Engineer: What is the target, and where is the site? Here are the sequences.

Target: MIVECDKYYMPRKNRVLLLPIQWREEFNISENDLLSVHKENNRIIITKKKNTTGFSPKFIKINKKGVITIPKAIDDELECCLHQLYINQDENSFLVVPVTTEKSS

Starting nanobody: EVQLLESGGGEVQPGGSLRLSCAASGFTINFRDLSWYRQAPGKQREWVSIIYFDGSIEYAESVKGRFTISRDNAKNTLYLQMSSLRAEDTAVYYCARRSRGIEGDPNIYNLYWGQGTLVTVKP

The predicted pose of the binder on its target:
């Protein structure tokens, strides 16, 4: 199940992202835990899972306030547009996804 | 929790003006597409106007030139300025926000609605 969050991320700025406490508690994520961060297609996937076979994963620490820093190498590959945080409950992961506008032309 | 609270409705004469407000809480309006809808007695709810998060605006044909949507990000509030009001504008007016889906997923998204504010245009 995908859950929308009212949290946003702009690439090539401070590279800081707050993970909401209710979801950190749901996924059993605490201060100083290591999180796996990788880009898949046009989205960032962040998870506590240690299964990283077949990847060269980036690992980051989460601080006491639930803040992570997105690795520069990953941030540099993102489209320069607003991104939004989502939750993938089935995978216990956070998704950072580009925002698209659903306008008629 | 997401909440939308409409206000500013009332009774007016034909040709009159009203300004509706929609106070948002539980989210910031800066990054959202926000809409006005209305529902007249015995009719289906109909779309009135939208302001997109990039600032572009669209109106229903029936209100073009008479209604103006706007927002104040500092007050977290959406507005609808209504002018040249007609009897057929009598309705309950709602502001709304949609959930944003993920690209490539044909999700049915939820609309968050306010309780509405009644506008009555009297003869």

Analyst: It is a SpoVT-AbrB domain-containing protein from Fictibacillus. The site spans strands carrying Ile2, Glu4, Tyr8, Arg43, Gln84 and Tyr86, nearby loops and the C-terminal tail. Numbering is sequential along each chain, without an antibody scheme. All structures and outcomes here are computed, not measured. Each round modifies the incumbent, the best design so far.

Engineer: Can the variant with Phe27 to Tyr and Phe31 to Tyr out-bind the start?

Analyst: No, it is predicted to fall short. Neither the start nor this CDR1 variant has a reliable pose, so contacts cannot explain why.

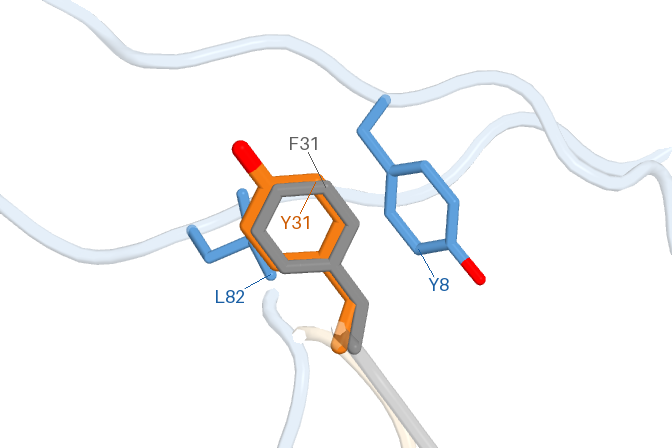
Phe31 to Tyr, with the old side chain gray, the new one orange, and target Tyr8 and Leu82 blue. Throughout, dashed lines are the polar contacts of just the one model drawn; the discussion ignores those that don't recur across predictions.

Engineer: Do Phe31 to Gly, Arg32 to Ser and Arg100 to Lys push affinity up or down?

Analyst: Down, in the prediction. Shrinking CDR1 side chains or changing the CDR3 arginine may remove useful surface, but the placement remains too uncertain to tell.

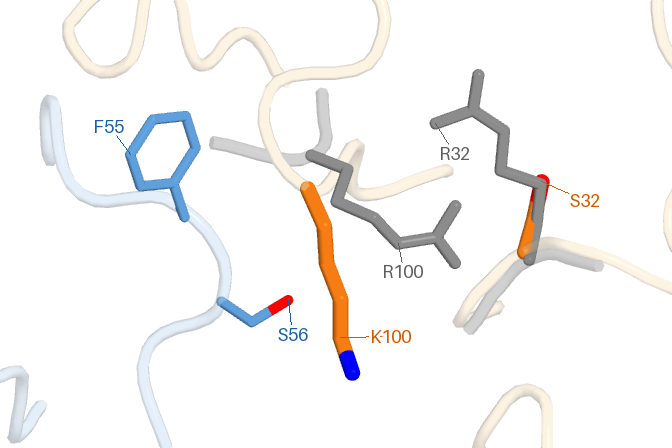
Arg100 to Lys and Arg32 to Ser near target Phe55 and Ser56, with the old binder laid onto the new pose.

Engineer: Is a variant with Phe31 to Tyr and Asn107 to Ile going to bind worse?

Analyst: No, better, as modelled, and it becomes the incumbent. A credible pose emerges, with Tyr31 against target Tyr8 and Leu82, suitable partners for an aromatic ring. Ile107 in CDR3 has no consistent contact, though neither substitution can be credited alone.

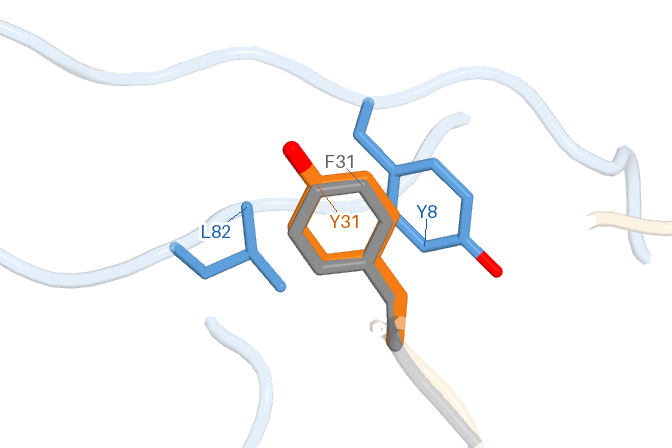
Phe31 to Tyr beside target Tyr8 and Leu82.

Engineer: Can Phe53 to His with Gly101 to Tyr beat that incumbent?

Analyst: No, predicted binding falls far short. Phe53 in CDR2 rests on target Leu82, Val99 and Thr101, while the Gly101 backbone in CDR3 hydrogen-bonds to target Tyr86. The variant has no dependable pose; histidine may be too polar for that largely hydrophobic patch.

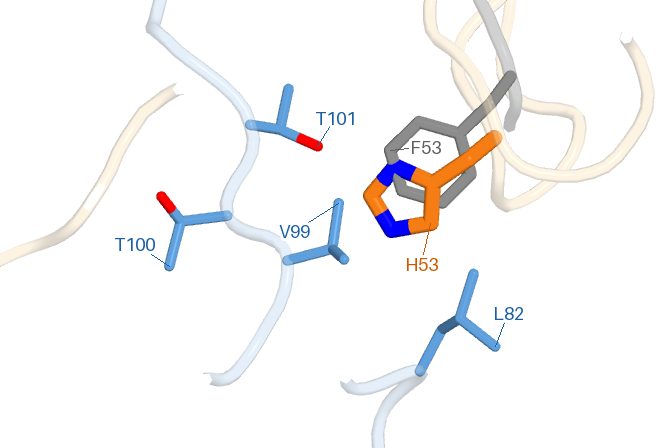
Phe53 to His beside target Leu82, Val99, Thr100 and Thr101.

Engineer: Which way do Arg100 to Glu and Gly101 to Glu move affinity?

Analyst: Sharply down, by prediction, leaving the placement unclear. Arg100 hydrogen-bonds to target Gln84, lies against Val99, and bonds through its backbone to Glu4 and Tyr86. Acids here may be repelled by target Glu4.

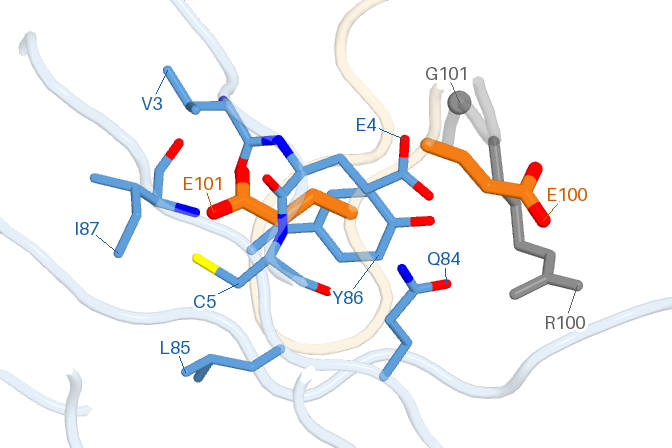
Arg100 to Glu and Gly101 to Glu, overlaid on the earlier pose near target Glu4, Gln84 and Tyr86.

Engineer: Will Phe53 to Val with Asp54 to Tyr bind worse?

Analyst: Yes, computed binding is worse, with no trustworthy pose. Valine offers less packing surface than the ring, and tyrosine cannot reproduce Asp54's salt bridge to target Lys103. Either could matter.

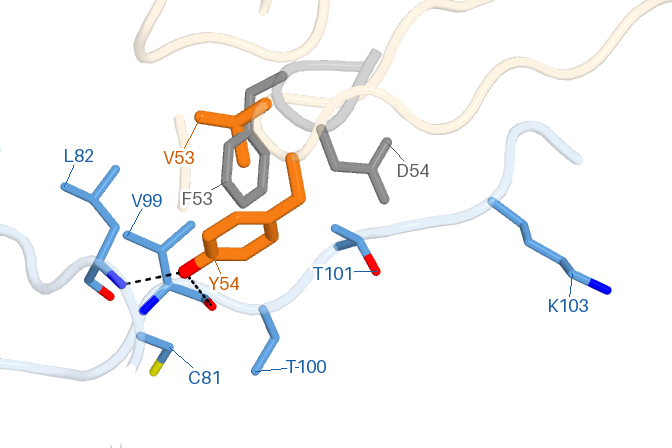
Phe53 to Val and Asp54 to Tyr near target Leu82, Val99, Thr101 and Lys103.

Engineer: Can Tyr31 to Asp with Tyr52 to Leu out-bind the incumbent?

Analyst: No, it is predicted to fall far behind and cannot be placed reliably. Tyr31 covers target Tyr8 and Leu82, and Tyr52 in CDR2 lies along target Thr101 and Lys103, so lost aromatic packing is a plausible cause.

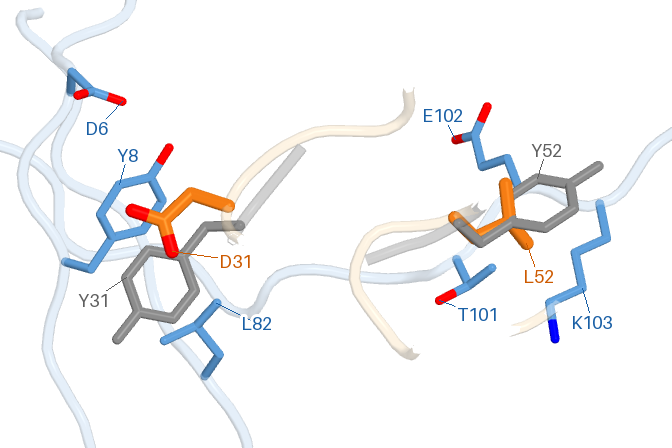
Tyr31 to Asp and Tyr52 to Leu, overlaid on the earlier pose near target Tyr8, Leu82, Thr101 and Lys103.

Engineer: Does affinity rise or fall with Phe53 to His and Asp54 to Leu?

Analyst: It falls steeply in the prediction, and the pose becomes uncertain. The pair probably mismatches both surfaces, offering a polar ring to target Leu82 and Val99 and a hydrocarbon to charged Lys103.

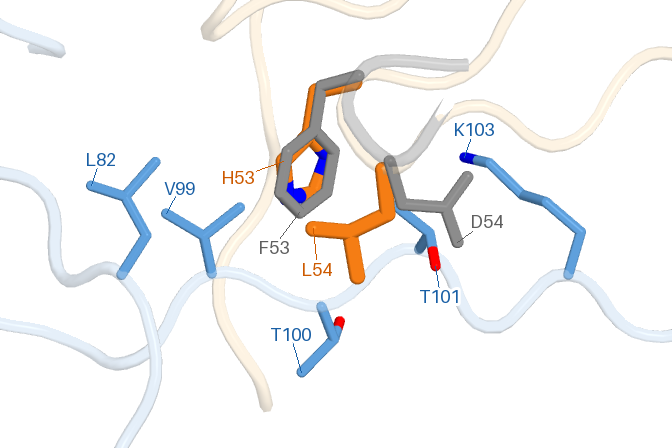
Phe53 to His and Asp54 to Leu near target Leu82, Val99, Thr101 and Lys103.

Engineer: Do Asn30 to Glu, Phe53 to Tyr and Gly101 to Tyr weaken binding?

Analyst: No, modelled binding is about equal, so the incumbent stays. Tyr53 keeps the phenylalanine's packing, and CDR1 position 30 has no stable contact either way. Tyr101 trades the backbone bond to target Tyr86 for packing and hydrogen bonding with target Glu102, while Arg100 also loses its Tyr86 bond. Gains and losses may cancel.

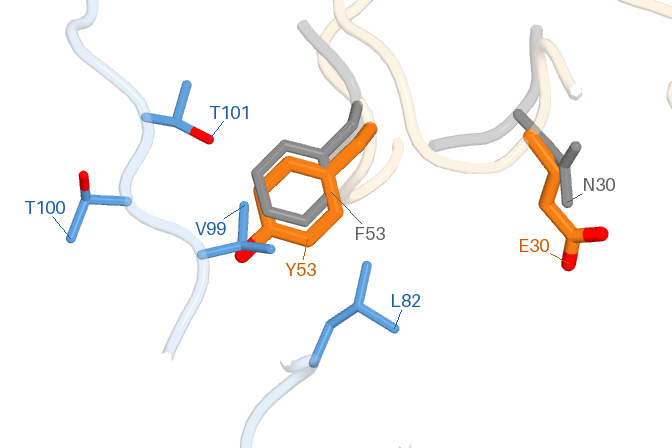
Phe53 to Tyr and Asn30 to Glu, with target Leu82, Val99, Thr100 and Thr101.

Engineer: Can Phe53 to Tyr, Gly101 to Tyr and Leu111 to Asp beat the incumbent?

Analyst: Yes, by prediction, and all three carry forward. Tyr53 preserves the packing, and Arg98 gains a hydrogen bond to the target's Glu102 backbone. Yet Tyr101 has no lasting contact, Asp111 in CDR3 sits near like-charged target Glu4, and hydrogen bonds to target Tyr8 and Tyr86 disappear. The contacts explain this gain poorly.

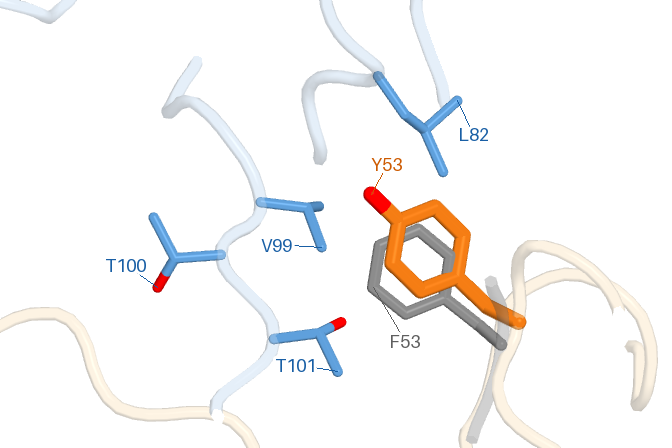
Phe53 to Tyr beside target Leu82, Val99, Thr100 and Thr101.

Engineer: What is your view of Tyr31 to Phe with Arg32 to Tyr: affinity up or down?

Analyst: Far down, as computed, without a convincing pose. Tyrosine cannot replace Arg32's salt bridge to target Glu4. Phenylalanine could still pack at position 31, though the missing hydroxyl may also count.

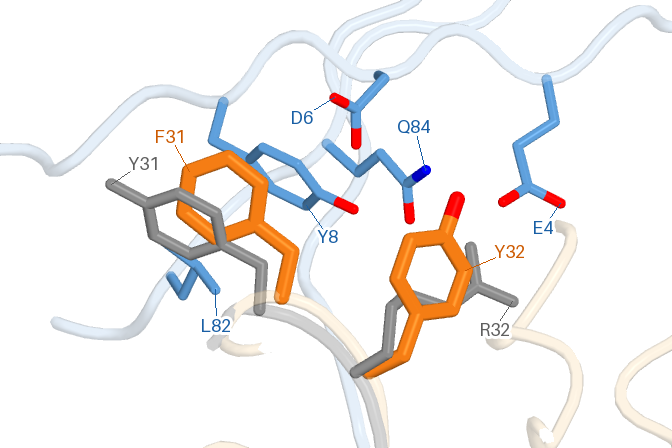
Tyr31 to Phe and Arg32 to Tyr, overlaid on the earlier pose near target Glu4, Asp6, Tyr8 and Leu82.

Engineer: Is Arg97 to Leu with Arg100 to Gly going to bind worse?

Analyst: Yes, much worse in the prediction, with no settled placement. In CDR3, Arg97 grazes target Glu4, and Arg100 engages target Gln84 and Val99. Removing both charges beside an acidic residue, along with that packing, is probably costly.

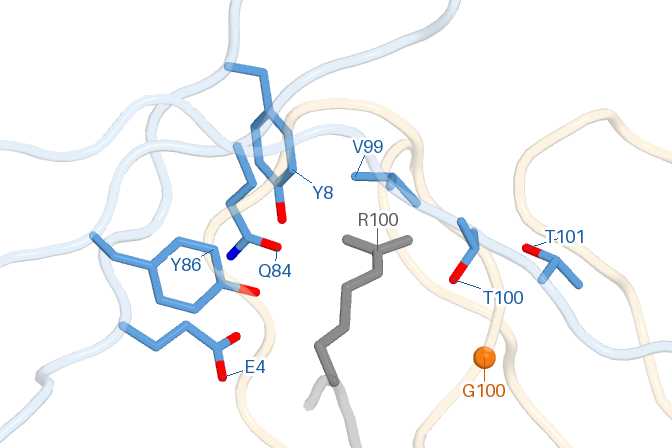
Arg100 to Gly, overlaid on the earlier pose near target Glu4, Gln84, Tyr86 and Val99.

Engineer: Can Asp54 to Tyr with Ile102 to Gly out-bind the incumbent?

Analyst: No, it is expected to fall far short, and its pose is doubtful. Ile102 in CDR3 nestles against target Ile2, Tyr86 and Val97, with its backbone bonded to Arg43. Glycine would leave that hydrophobic surface uncovered, and the salt bridge to target Lys103 goes too.

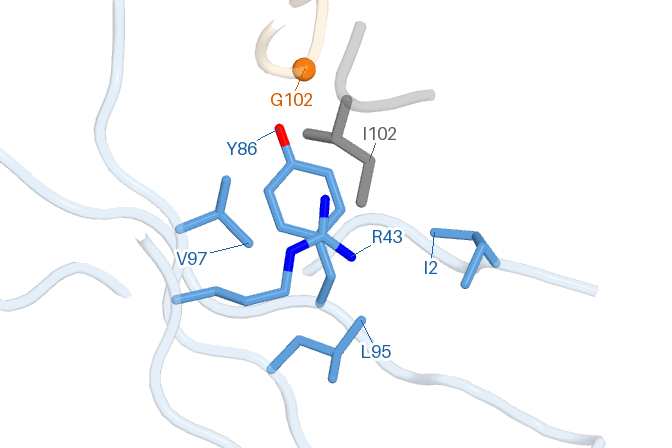
Ile102 to Gly, overlaid on the earlier pose near target Ile2, Arg43, Tyr86 and Val97.

Engineer: Do Tyr52 to Thr, Ser56 to Asp and Arg100 to His raise or lower affinity?

Analyst: They lower predicted affinity greatly, and no clear pose remains. Tyr52 packs along the target's tail and bonds to its Ser104 backbone, while Ser56 in CDR2 bonds to target Lys103. Threonine may be too short for that packing, and histidine may not reach target Gln84.

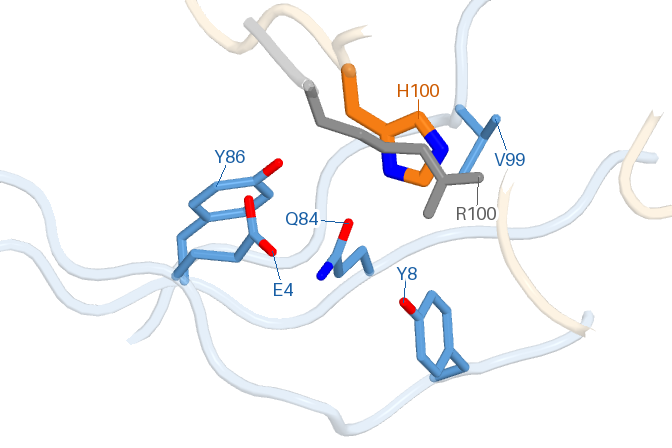
Arg100 to His near target Glu4, Tyr8, Gln84, Tyr86 and Val99.

Engineer: Will Asn30 to Glu with Ile108 to Lys bind worse?

Analyst: No, it is predicted to bind better, and both substitutions stay. In CDR3, Ile108 only brushes target Glu102, whereas Lys108 packs against it, plausibly helped by opposite charges. Position 30 still lacks a regular partner, but this round does not separate their effects.

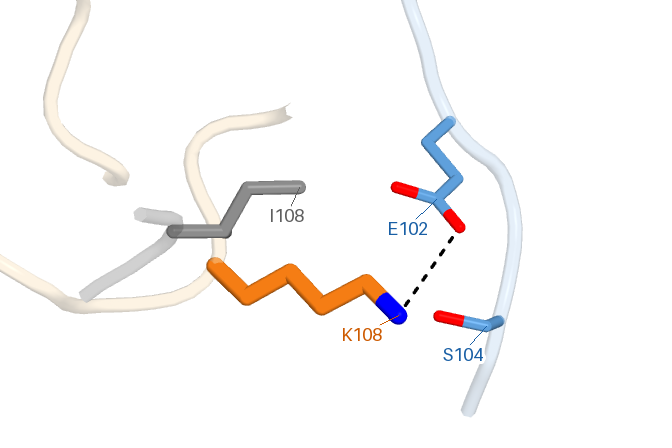
Ile108 to Lys beside target Glu102 and Ser104.

Engineer: Can Arg32 to His, Tyr101 to Ile and Pro106 to Tyr beat this incumbent?

Analyst: No, modelled binding is far weaker, and the pose shifts. His32 bonds to target Tyr8 in place of the Glu4 salt bridge, and Tyr106 in CDR3 loses proline's packing on target Glu102. Tyr53 leaves target Leu82, and the Trp47 and Arg98 contacts with the tail go. Ile101 now meets target Tyr86 and Asp33 engages the tail, apparently without compensating.

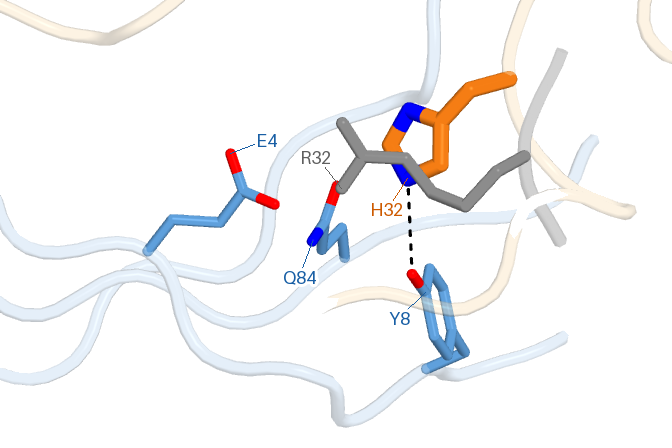
Arg32 to His near target Glu4, Tyr8 and Gln84.

Engineer: Where do Tyr53 to Trp, Arg98 to His and Ile102 to Asp take affinity?

Analyst: A long way down, by prediction, with no secure pose. Aspartate would put charge against hydrophobic target Ile2 and Val97. Tryptophan may also crowd its patch, and histidine may miss Arg98's bond to target Glu102.

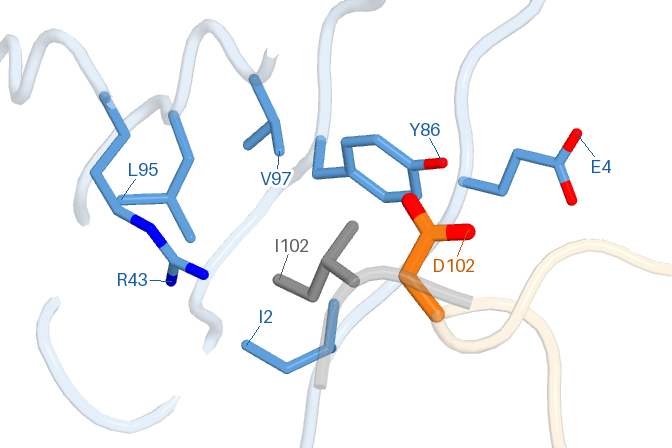
Ile102 to Asp, overlaid on the earlier pose near target Ile2, Arg43, Tyr86 and Val97.

Engineer: Are Tyr52 to Phe, Glu58 to Leu and Arg100 to Gln going to weaken binding?

Analyst: Yes, severely, as computed, leaving the placement unresolved. In the incumbent, Tyr52 leans on target Lys103, Glu58 in CDR2 skims the tail, and Arg100 bonds to target Tyr8 and Gln84. Arginine's lost reach and charge may matter, but the other substitutions could contribute.

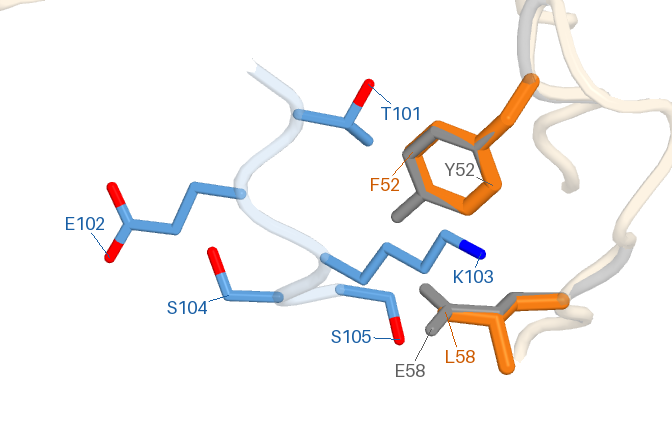
Tyr52 to Phe and Glu58 to Leu, overlaid on the earlier pose near target Thr101 through Ser105.

Engineer: Can Ile29 to Leu, Pro106 to Glu and Asn110 to Ser out-bind the incumbent?

Analyst: Yes, in the prediction, and all are kept. Position 106 leaves target Glu102 and just reaches target Arg43, whose charge suits glutamate. Positions 29 in CDR1 and 110 in CDR3 have no persistent contact before or after. The benefit may be indirect: Arg32 gains a salt bridge to target Asp6 and a bond to Tyr8, and Asp33 bonds to target Thr101, although Trp47 and Arg100 lose contacts.

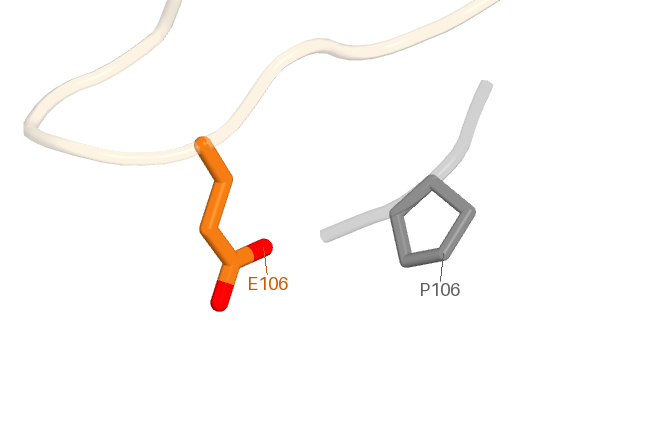
Pro106 to Glu, with the old binder laid onto the new pose and no target residue near enough to draw.

Engineer: Which design is best overall?

Analyst: That latest incumbent, predicted to bind far better than the start, with moderate confidence in its interface. It carries Leu29, Glu30, Tyr31, Tyr53, Tyr101, Glu106, Ile107, Lys108, Ser110 and Asp111.

Its sequence: EVQLLESGGGEVQPGGSLRLSCAASGFTLEYRDLSWYRQAPGKQREWVSIIYYDGSIEYAESVKGRFTISRDNAKNTLYLQMSSLRAEDTAVYYCARRSRYIEGDEIKYSDYWGQGTLVTVKP

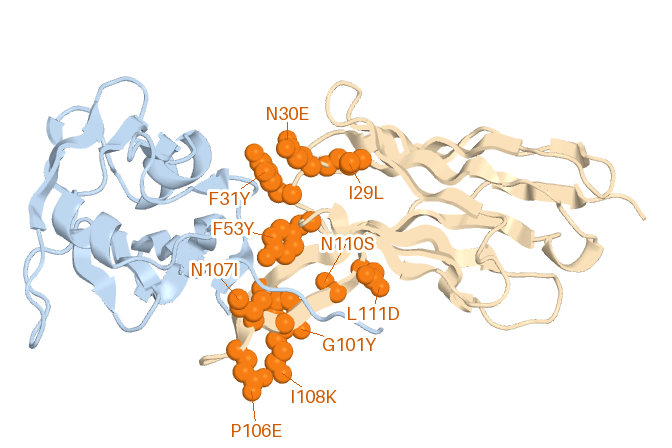
The final complex, with the target pale blue, the binder pale orange and side chains that differ from the start as orange spheres.

Engineer: What does this target want from a binder?

Analyst: The predictions favor aromatic rings at binder positions 31, 52 and 53, covering target Tyr8, Leu82 and the tail, and hydrophobic Ile102 against target Ile2, Tyr86 and Val97. They favor complementary charges: Arg32 and Arg97 by target Glu4, Asp54 by target Lys103, and possibly Lys108 near target Glu102. Arg100 hydrogen-bonds to target Gln84, while binder Asp33, Ser56, Arg98 and Tyr109 hydrogen-bond along the tail.

They disfavor replacing Arg32, Tyr52, Asp54 or Arg100, putting histidine, valine or tryptophan at 53, and shrinking or charging Ile102. Because the substitutions come in groups, each single-position preference remains an inference.